# A minibinder for a death-on-curing family protein from Methanomicrobiaceae

Target: MVDLTVKMIIEVQIHIIMASKHQEDERTEGLVRDYGTLDYLVDEMNYINDSCTKAALMLHGIASRHPFYQGNKRTALAIAEIILMLEGGWYIAAEDEAIDLYVREVACYQHDLNEVKCWLQKNCQKM

Starting binder: SKRIKFRLEILAAFLKVFKEQYTEAVESGDEEAVEEAEQAIARLDLLYEIVRDLLQKEEKKEQ

Backbone model:
């Protein structure tokens, strides 16, 4: 993947919301609460060469900073996992429930960036 | 499983994004961007088919 852009992150959120059946997601596709966070995260990626660190930045940043009105956790996970798959052929090999719990913990400020990076290192496997 | 379906959703979203980037790159005449978008689309198509096949096998066995 050449470069992740703010537009790409928003398009992923739109797709997730449009595929959702949750009532709270209705008409929130593409609604950005904090563009500054999206700009910041994309800019920070430019200084990172390691795919795991990039994935951790996006997972932590999107889940915990809440740049969208809805879909922050799902978008954070989607962006992180696509970076891992495209750049290194990695996937998150933890159980669905463990991933869901961990991402909720990140969204609730229970893990810092370094902890998220370590969690990914422990839980990813080659495809 | 729930995780396999989620991966399909992720791959579908990225395919849409990269196909749009491909179109924009062609319109702008940026040959390097066209090649990069083509490579990303090819990888995503392959990953999508692999994950979709795994989902189909799982659903048939679950009844």
């Amino acid at each position: 993947m050449v470069d992740l852009t703010v537009k790409m992150i928003i398009e992923v959120q739109i797709h997730i919301i449009m595929a959702s059946k949750h009532q709270e997601d209705e008409r929130t596709e593409g609604l950005v609460r904090d563009y500054g966070t999206l700009d910041y995260l994309v800019d920070e990626m430019n200084y990172i060469n390691d795919s795991c660190t990039k994935a951790a930045l996006m997972l932590h940043g999107i889940a915990s900073r809440h740049p969208f009105y809805q879909g922050n956790k799902r978008t954070a996970l989607a962006i992180a996992e696509i970076i891992l798959m495209l750049e290194g052929g990695w996937y998150i090999a933890a159980e669905d429930e463990a991933i869901d719990l961990y991402v909720r913990e990140v969204a609730c400020y229970q893990h810092d960036l370094n902890e998220v990076k370590c969690w990914l290192q422990k839980n990813c496997q080659k495809m | 499983s729930k995780r396999i379906k989620f991966r399909l959703e992720i791959l579908a979203a990225f395919l849409k994004v990269f196909k749009e980037q491909y179109t924009e790159a062609v319109e702008s005449g940026d040959e390097e961007a066209v090649e990069e978008a083509e490579q990303a689309i090819a990888r995503l198509d392959l990953l999508y088919e692999i994950v979709r096949d795994l989902l189909q096998k799982e659903e048939k066995k679950e009844q």

Every structure and binding outcome here is computed rather than measured.

## The two binder helices

Is F18Y/E36K an upgrade on the starting binder? No, it is predicted to be more of a sidegrade. The start has no reliable docking position. In the variant, Tyr18 on helix 1 lies against target Val2 and Met8 and hydrogen-bonds to the Asp3 backbone, while Lys36 on helix 2 finds no lasting partner. The start remains the template, the design on which the next trial builds.

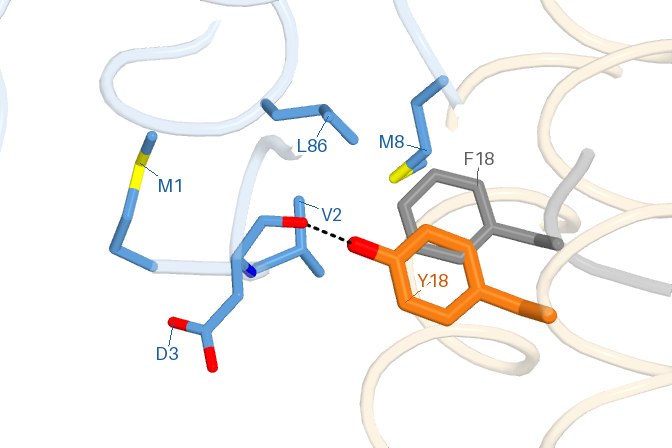
F18Y near target Val2, Asp3, Met8 and Leu86, with the old side chain gray, the new one orange and target residues blue. In every panel, a dashed line is a polar contact in that particular model; only those that persist from model to model count as bonds in the text.

What does A13I/L46Y do for target engagement? It probably strengthens it. Where the template has no settled pose, Ile13 on helix 1 now rests against target Glu11 and His15; Tyr46 on helix 2 makes no consistent contact. The larger hydrophobic side chain at 13 may help seat the helix, though this trial cannot separate the substitutions. Both enter the template.

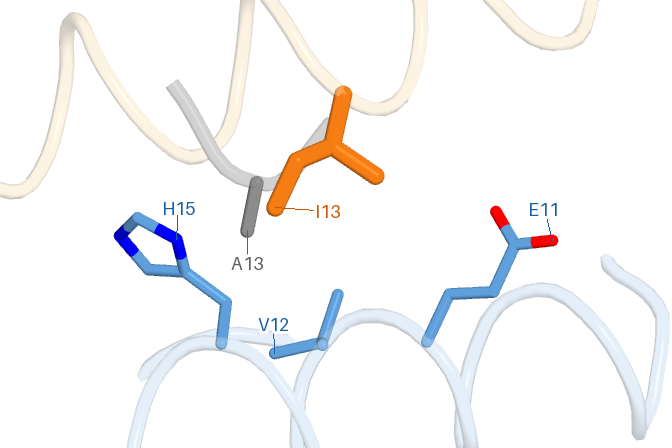
A13I beside target Glu11, Val12 and His15.

Is E36A a gain or a loss for binding? Seemingly neither; the prediction is a wash. Neither glutamate nor alanine here holds on to the target. Since lysine did not either, binder position 36 appears to lie outside the interface. Glu36 stays.

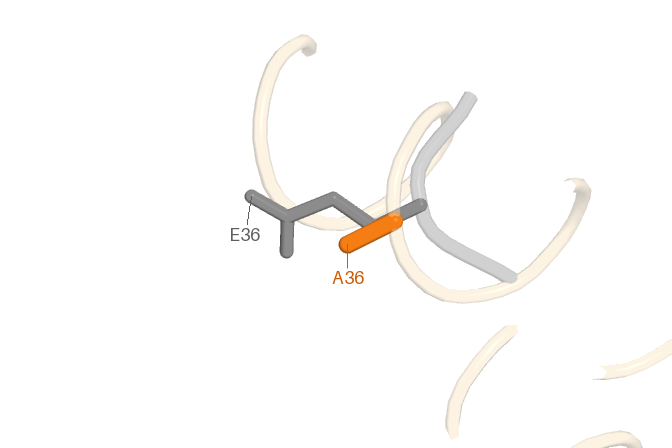
E36A, with no target residue near enough to draw.

True or false: R3A/F14S would outperform the template? False, it is predicted to underperform. On helix 1, Arg3 forms salt bridges with target Glu81 and Asp96, and Phe14 nestles among target Leu4, Met8, Ile82 and Leu86. Ala3 merely grazes Asp96, Ser14 hardly reaches Ile82, and the binder shifts. Either truncation could be responsible, though a small polar serine seems especially ill suited to that hydrophobic patch.

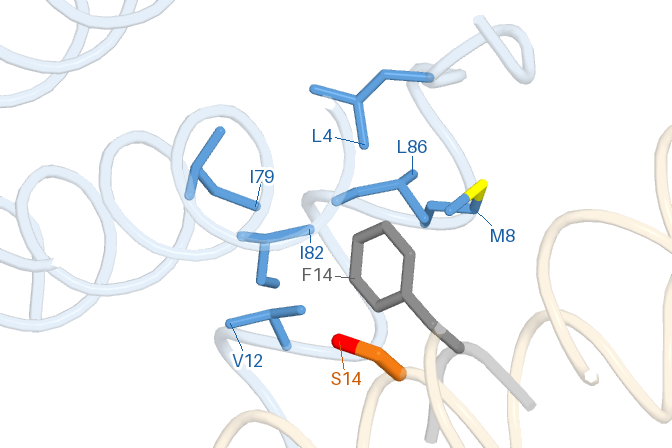
F14S among target Leu4, Met8, Val12, Ile79, Ile82 and Leu86.

With V17M/R43M, is binding tightened or loosened? Tightened, according to the prediction. Val17 on helix 1 touches target Met8, and the longer Met17 reaches Glu11 too. On helix 2, Met43 has less contact with target Leu86 than Arg43 had, but removes a charge beside a nonpolar residue. Binder Arg3 also trades target Glu81 for Asp100 and Ile99. Any of these may contribute, and both methionines are kept.

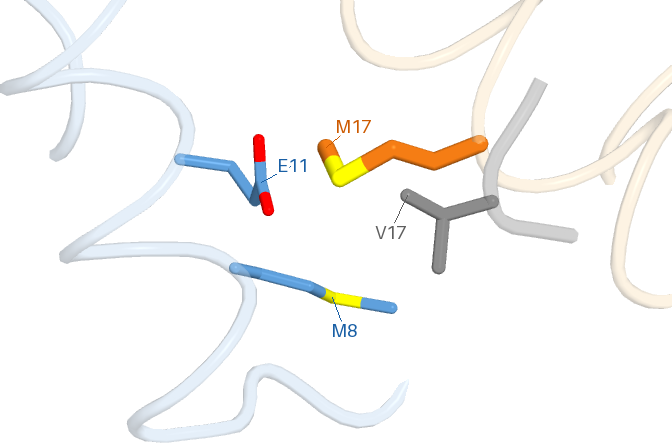
V17M next to target Met8 and Glu11.

## Helix 1 from His15 to Asp96 of the target

What is the verdict on K2L/F6Y/Q21L: help, hindrance or neither? A predicted hindrance. Leu2 gives up Lys2's salt bridge to target Asp100 and most of its contact with Asp96. Phe6 sits against target Leu77 and Ala78; Tyr6 gains a hydrogen bond to the Arg74 backbone but loses Leu77. Binder position 21 only brushes target Met8 either way. The new bond apparently cannot repay the lost charge pairing and packing.

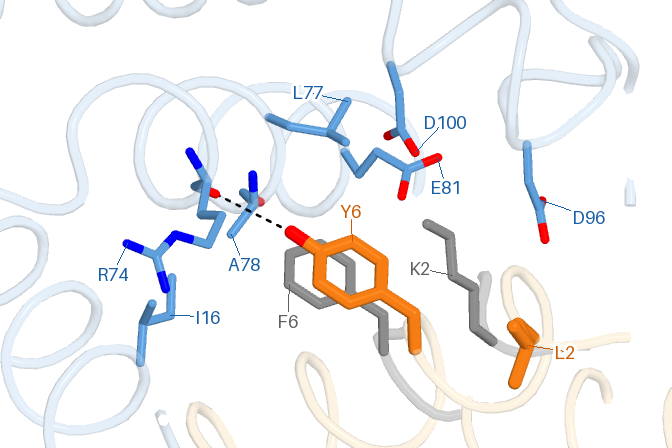
F6Y and K2L with target Arg74, Leu77, Ala78, Asp96 and Asp100.

Is I13E/L44M an upgrade? No, a predicted downgrade. Glu13 preserves Ile13's contact with target His15 but brings a negative charge close to target Glu11. On helix 2, Met44 meets target Leu86 just as Leu44 does. Repulsion between the glutamates is the likelier cause.

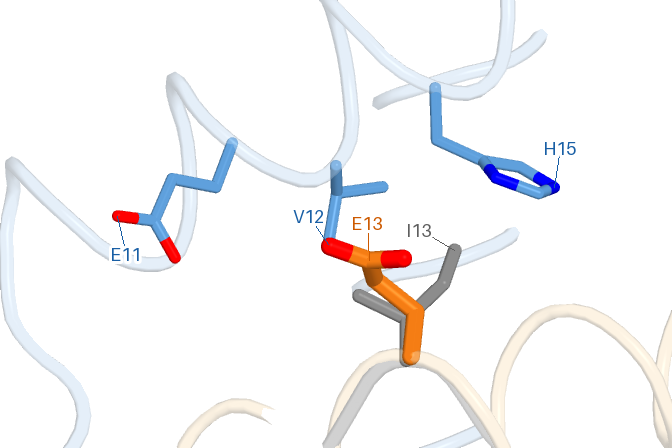
I13E facing target Glu11, Val12 and His15.

How should K2E/R7K affect engagement? It probably weakens it. Glu2 loses Lys2's hold on target Asp96 and Asp100, as expected of an acid facing acids. Arg7 pairs with target Glu81, lies along Met85 and Tyr91, and hydrogen-bonds to the Ile92 backbone. Lys7 retains only the Glu81 interactions, suggesting that arginine's reach and broad guanidinium group supply something charge alone cannot.

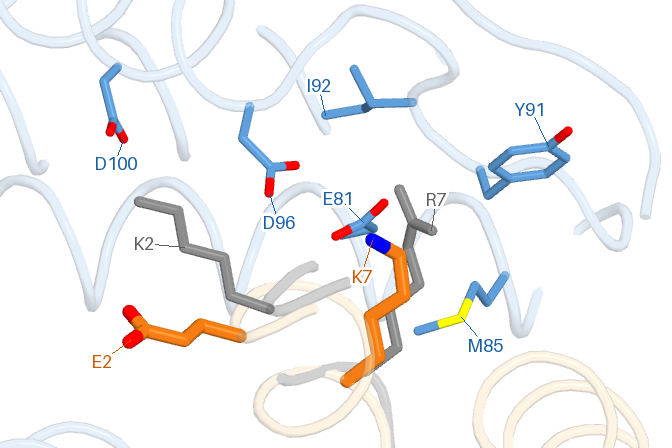
R7K and K2E with target Glu81, Met85, Tyr91, Ile92, Asp96 and Asp100.

Would you call S1G/I13P a gain or a loss? Seemingly a large loss in predicted binding. In the template, Ser1 at the binder's tip only skims target Asp96, and Ile13 leans on His15. The variant has no dependable pose. Proline lacks the backbone NH needed for helical hydrogen bonding, so a disrupted helix 1 is the natural suspect.

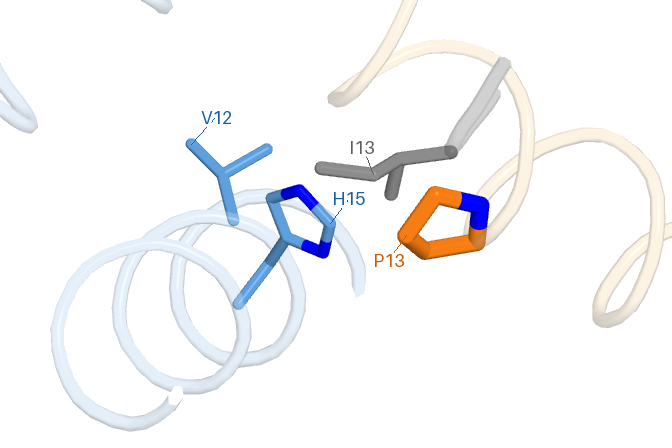
I13P near target Val12 and His15.

True or false: R3M would beat the template? True, it is predicted to. Arg3 has salt bridges to target Asp96 and Asp100 and touches Ile99. Met3 sacrifices the bridges but lies against target Leu77, Glu81, Asp96 and Ile99, with a backbone hydrogen bond to Asp96. Binder Ser1 gains a hydrogen bond to Asp96 as well. This lone substitution suggests that filling the partly hydrophobic niche is worth more than pairing charges. Met3 joins the template.

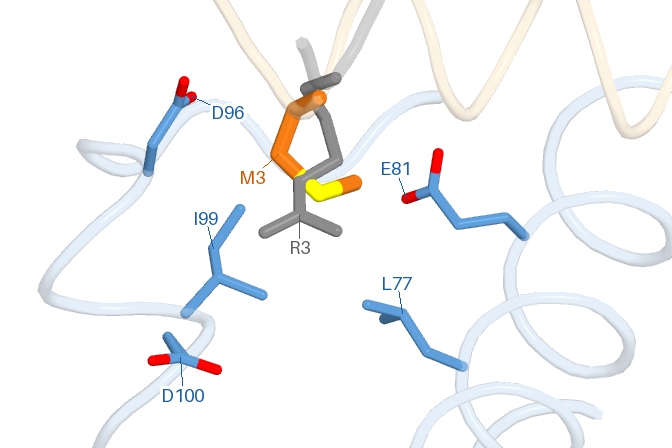
R3M among target Leu77, Glu81, Asp96, Ile99 and Asp100.

Does S1M tighten or loosen binding? Seemingly neither, in the model. Ser1 hydrogen-bonds to target Asp96, and Met1 does so through its backbone, which may be why the side chain matters little. Ser1 stays.

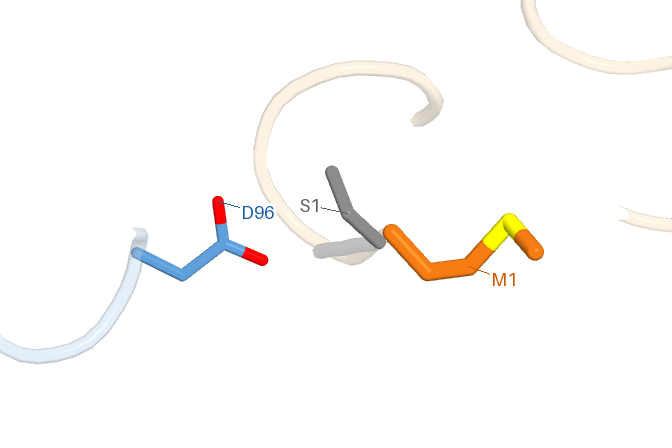
S1M beside target Asp96.

## Along the target's Ala78 and Ile82 helix

Does R7M/K16T/L47V help, hinder or do neither? It is predicted to hinder. Met7 settles against target Ala78, Glu81, Ile82 and Met85, but forfeits Arg7's salt bridge, Ile92 hydrogen bond and Tyr91 contact. Thr16 loses Lys16's faint touch on target His15, and Val47 on helix 2 keeps target Leu86 but drops Met85. The binder shifts, and its Met3 leaves target Asp96 and Ile99. Arg7's polar bonds may be what holds this end in register.

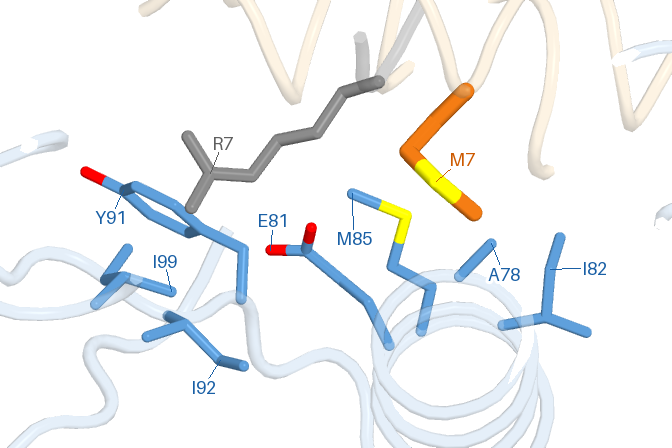
R7M with target Ala78, Glu81, Ile82, Met85, Tyr91 and Ile92.

Is E9F/A37L an upgrade? Yes, a predicted upgrade. Neither original residue has a lasting partner. Phe9 on helix 1 now covers target His15, Ile16 and Ala19, while Leu37 on helix 2 reaches target Val2. Both plausibly bury additional nonpolar surface, and both are carried forward.

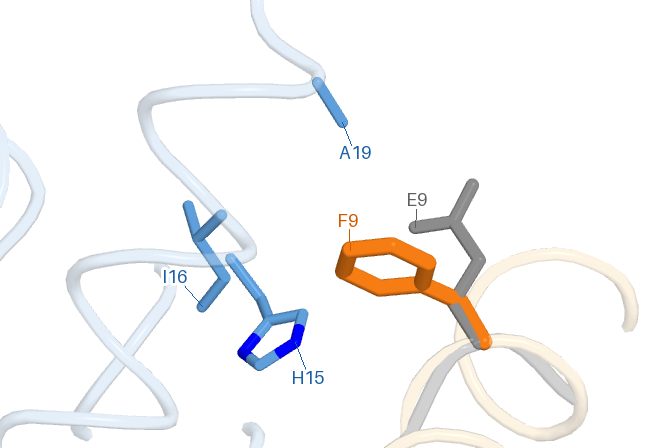
E9F against target His15, Ile16 and Ala19.

What follows from I10W for engagement? It probably weakens. Ile10 fits against target Ala78 and Ile82, and Trp10 extends to Glu81 and Met85 too. However, binder Arg7, Leu11 and Val51 lose target Tyr91, Met85 and Met127, respectively. The bulky indole seems to gain its contacts at the expense of other residues.

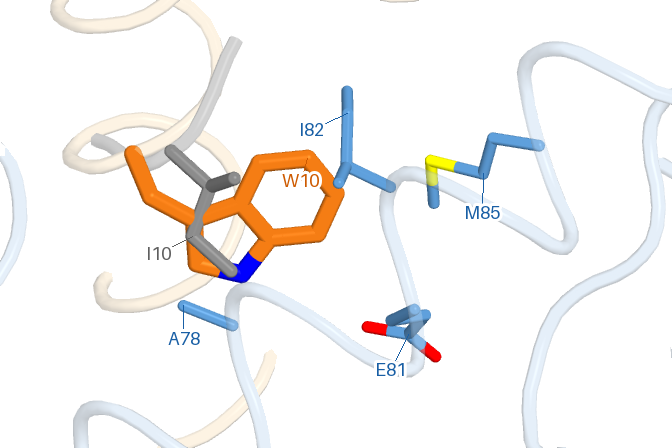
I10W beside target Ala78, Glu81, Ile82 and Met85.

Is R7W/F9I a gain or a loss? A large loss, by the prediction. The substitutions remove both the arginine that binds target Glu81 and Ile92 and the ring covering His15, Ile16 and Ala19, and no reliable pose remains. Tryptophan cannot form the salt bridge and isoleucine offers less surface, but the share of each is unknown.

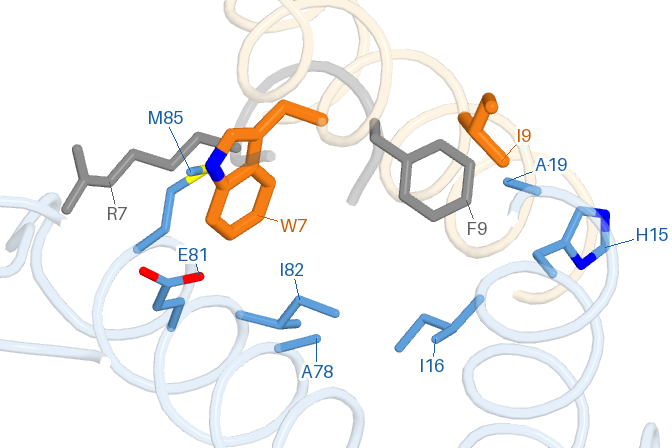
R7W and F9I with target His15, Ile16, Ala19, Glu81 and Met85.

True or false: I10V/L47G/V51S would outperform the template? True, it is expected to. Val10 keeps Ile10's contacts with target Ala78 and Ile82. On helix 2, Gly47 gives up Leu47's contact with target Met85 and just grazes Met127, while Ser51 loses Val51's contact with Met127. Meanwhile, binder Phe6 gains target Ile16 and Arg74, and Phe14 gains Ile79. Smaller side chains may let these rings settle in, though Phe6 made the same gains with I10W, so contacts explain the result only partly. All three are kept.

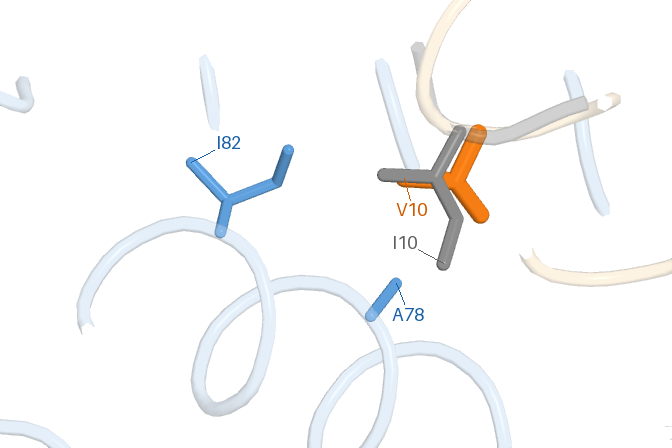
I10V against target Ala78 and Ile82.

## The whole interface

That variant is the best overall, with a confidently modelled interface and far better predicted binding than the start: SKMIKFRLFVLAIFLKMFKEQYTEAVESGDEEAVEELEQAIAMLDYGYEISRDLLQKEEKKEQ

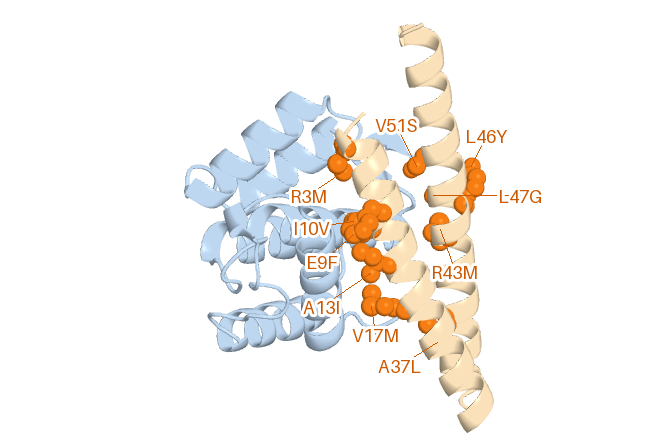
The final complex, target pale blue and binder pale orange, with side chains that differ from the start as orange spheres.

The predictions favor a largely hydrophobic face on binder helix 1. It has methionine at 3 for target Leu77 and Ile99, phenylalanines at 6, 9, 14 and 18 for the surface spanning the target's N-terminal region and Arg74 to Leu86, and nonpolar Ile13 and Met17 near target His15 and Glu11. Position 10 suits a compact valine or isoleucine. Helix 2 supports the edge, with Leu37 on target Val2 and Met43 and Leu44 on target Leu86.

They also favor positive charge in particular places: binder Lys2 near target Asp96 and Asp100, and Arg7 for target Glu81 and the Ile92 backbone. Every variant replacing either fared worse in the models, though always alongside other substitutions. The models argue against acids at binder positions 2 and 13, proline within helix 1, a small polar residue at 14 and tryptophan at 10.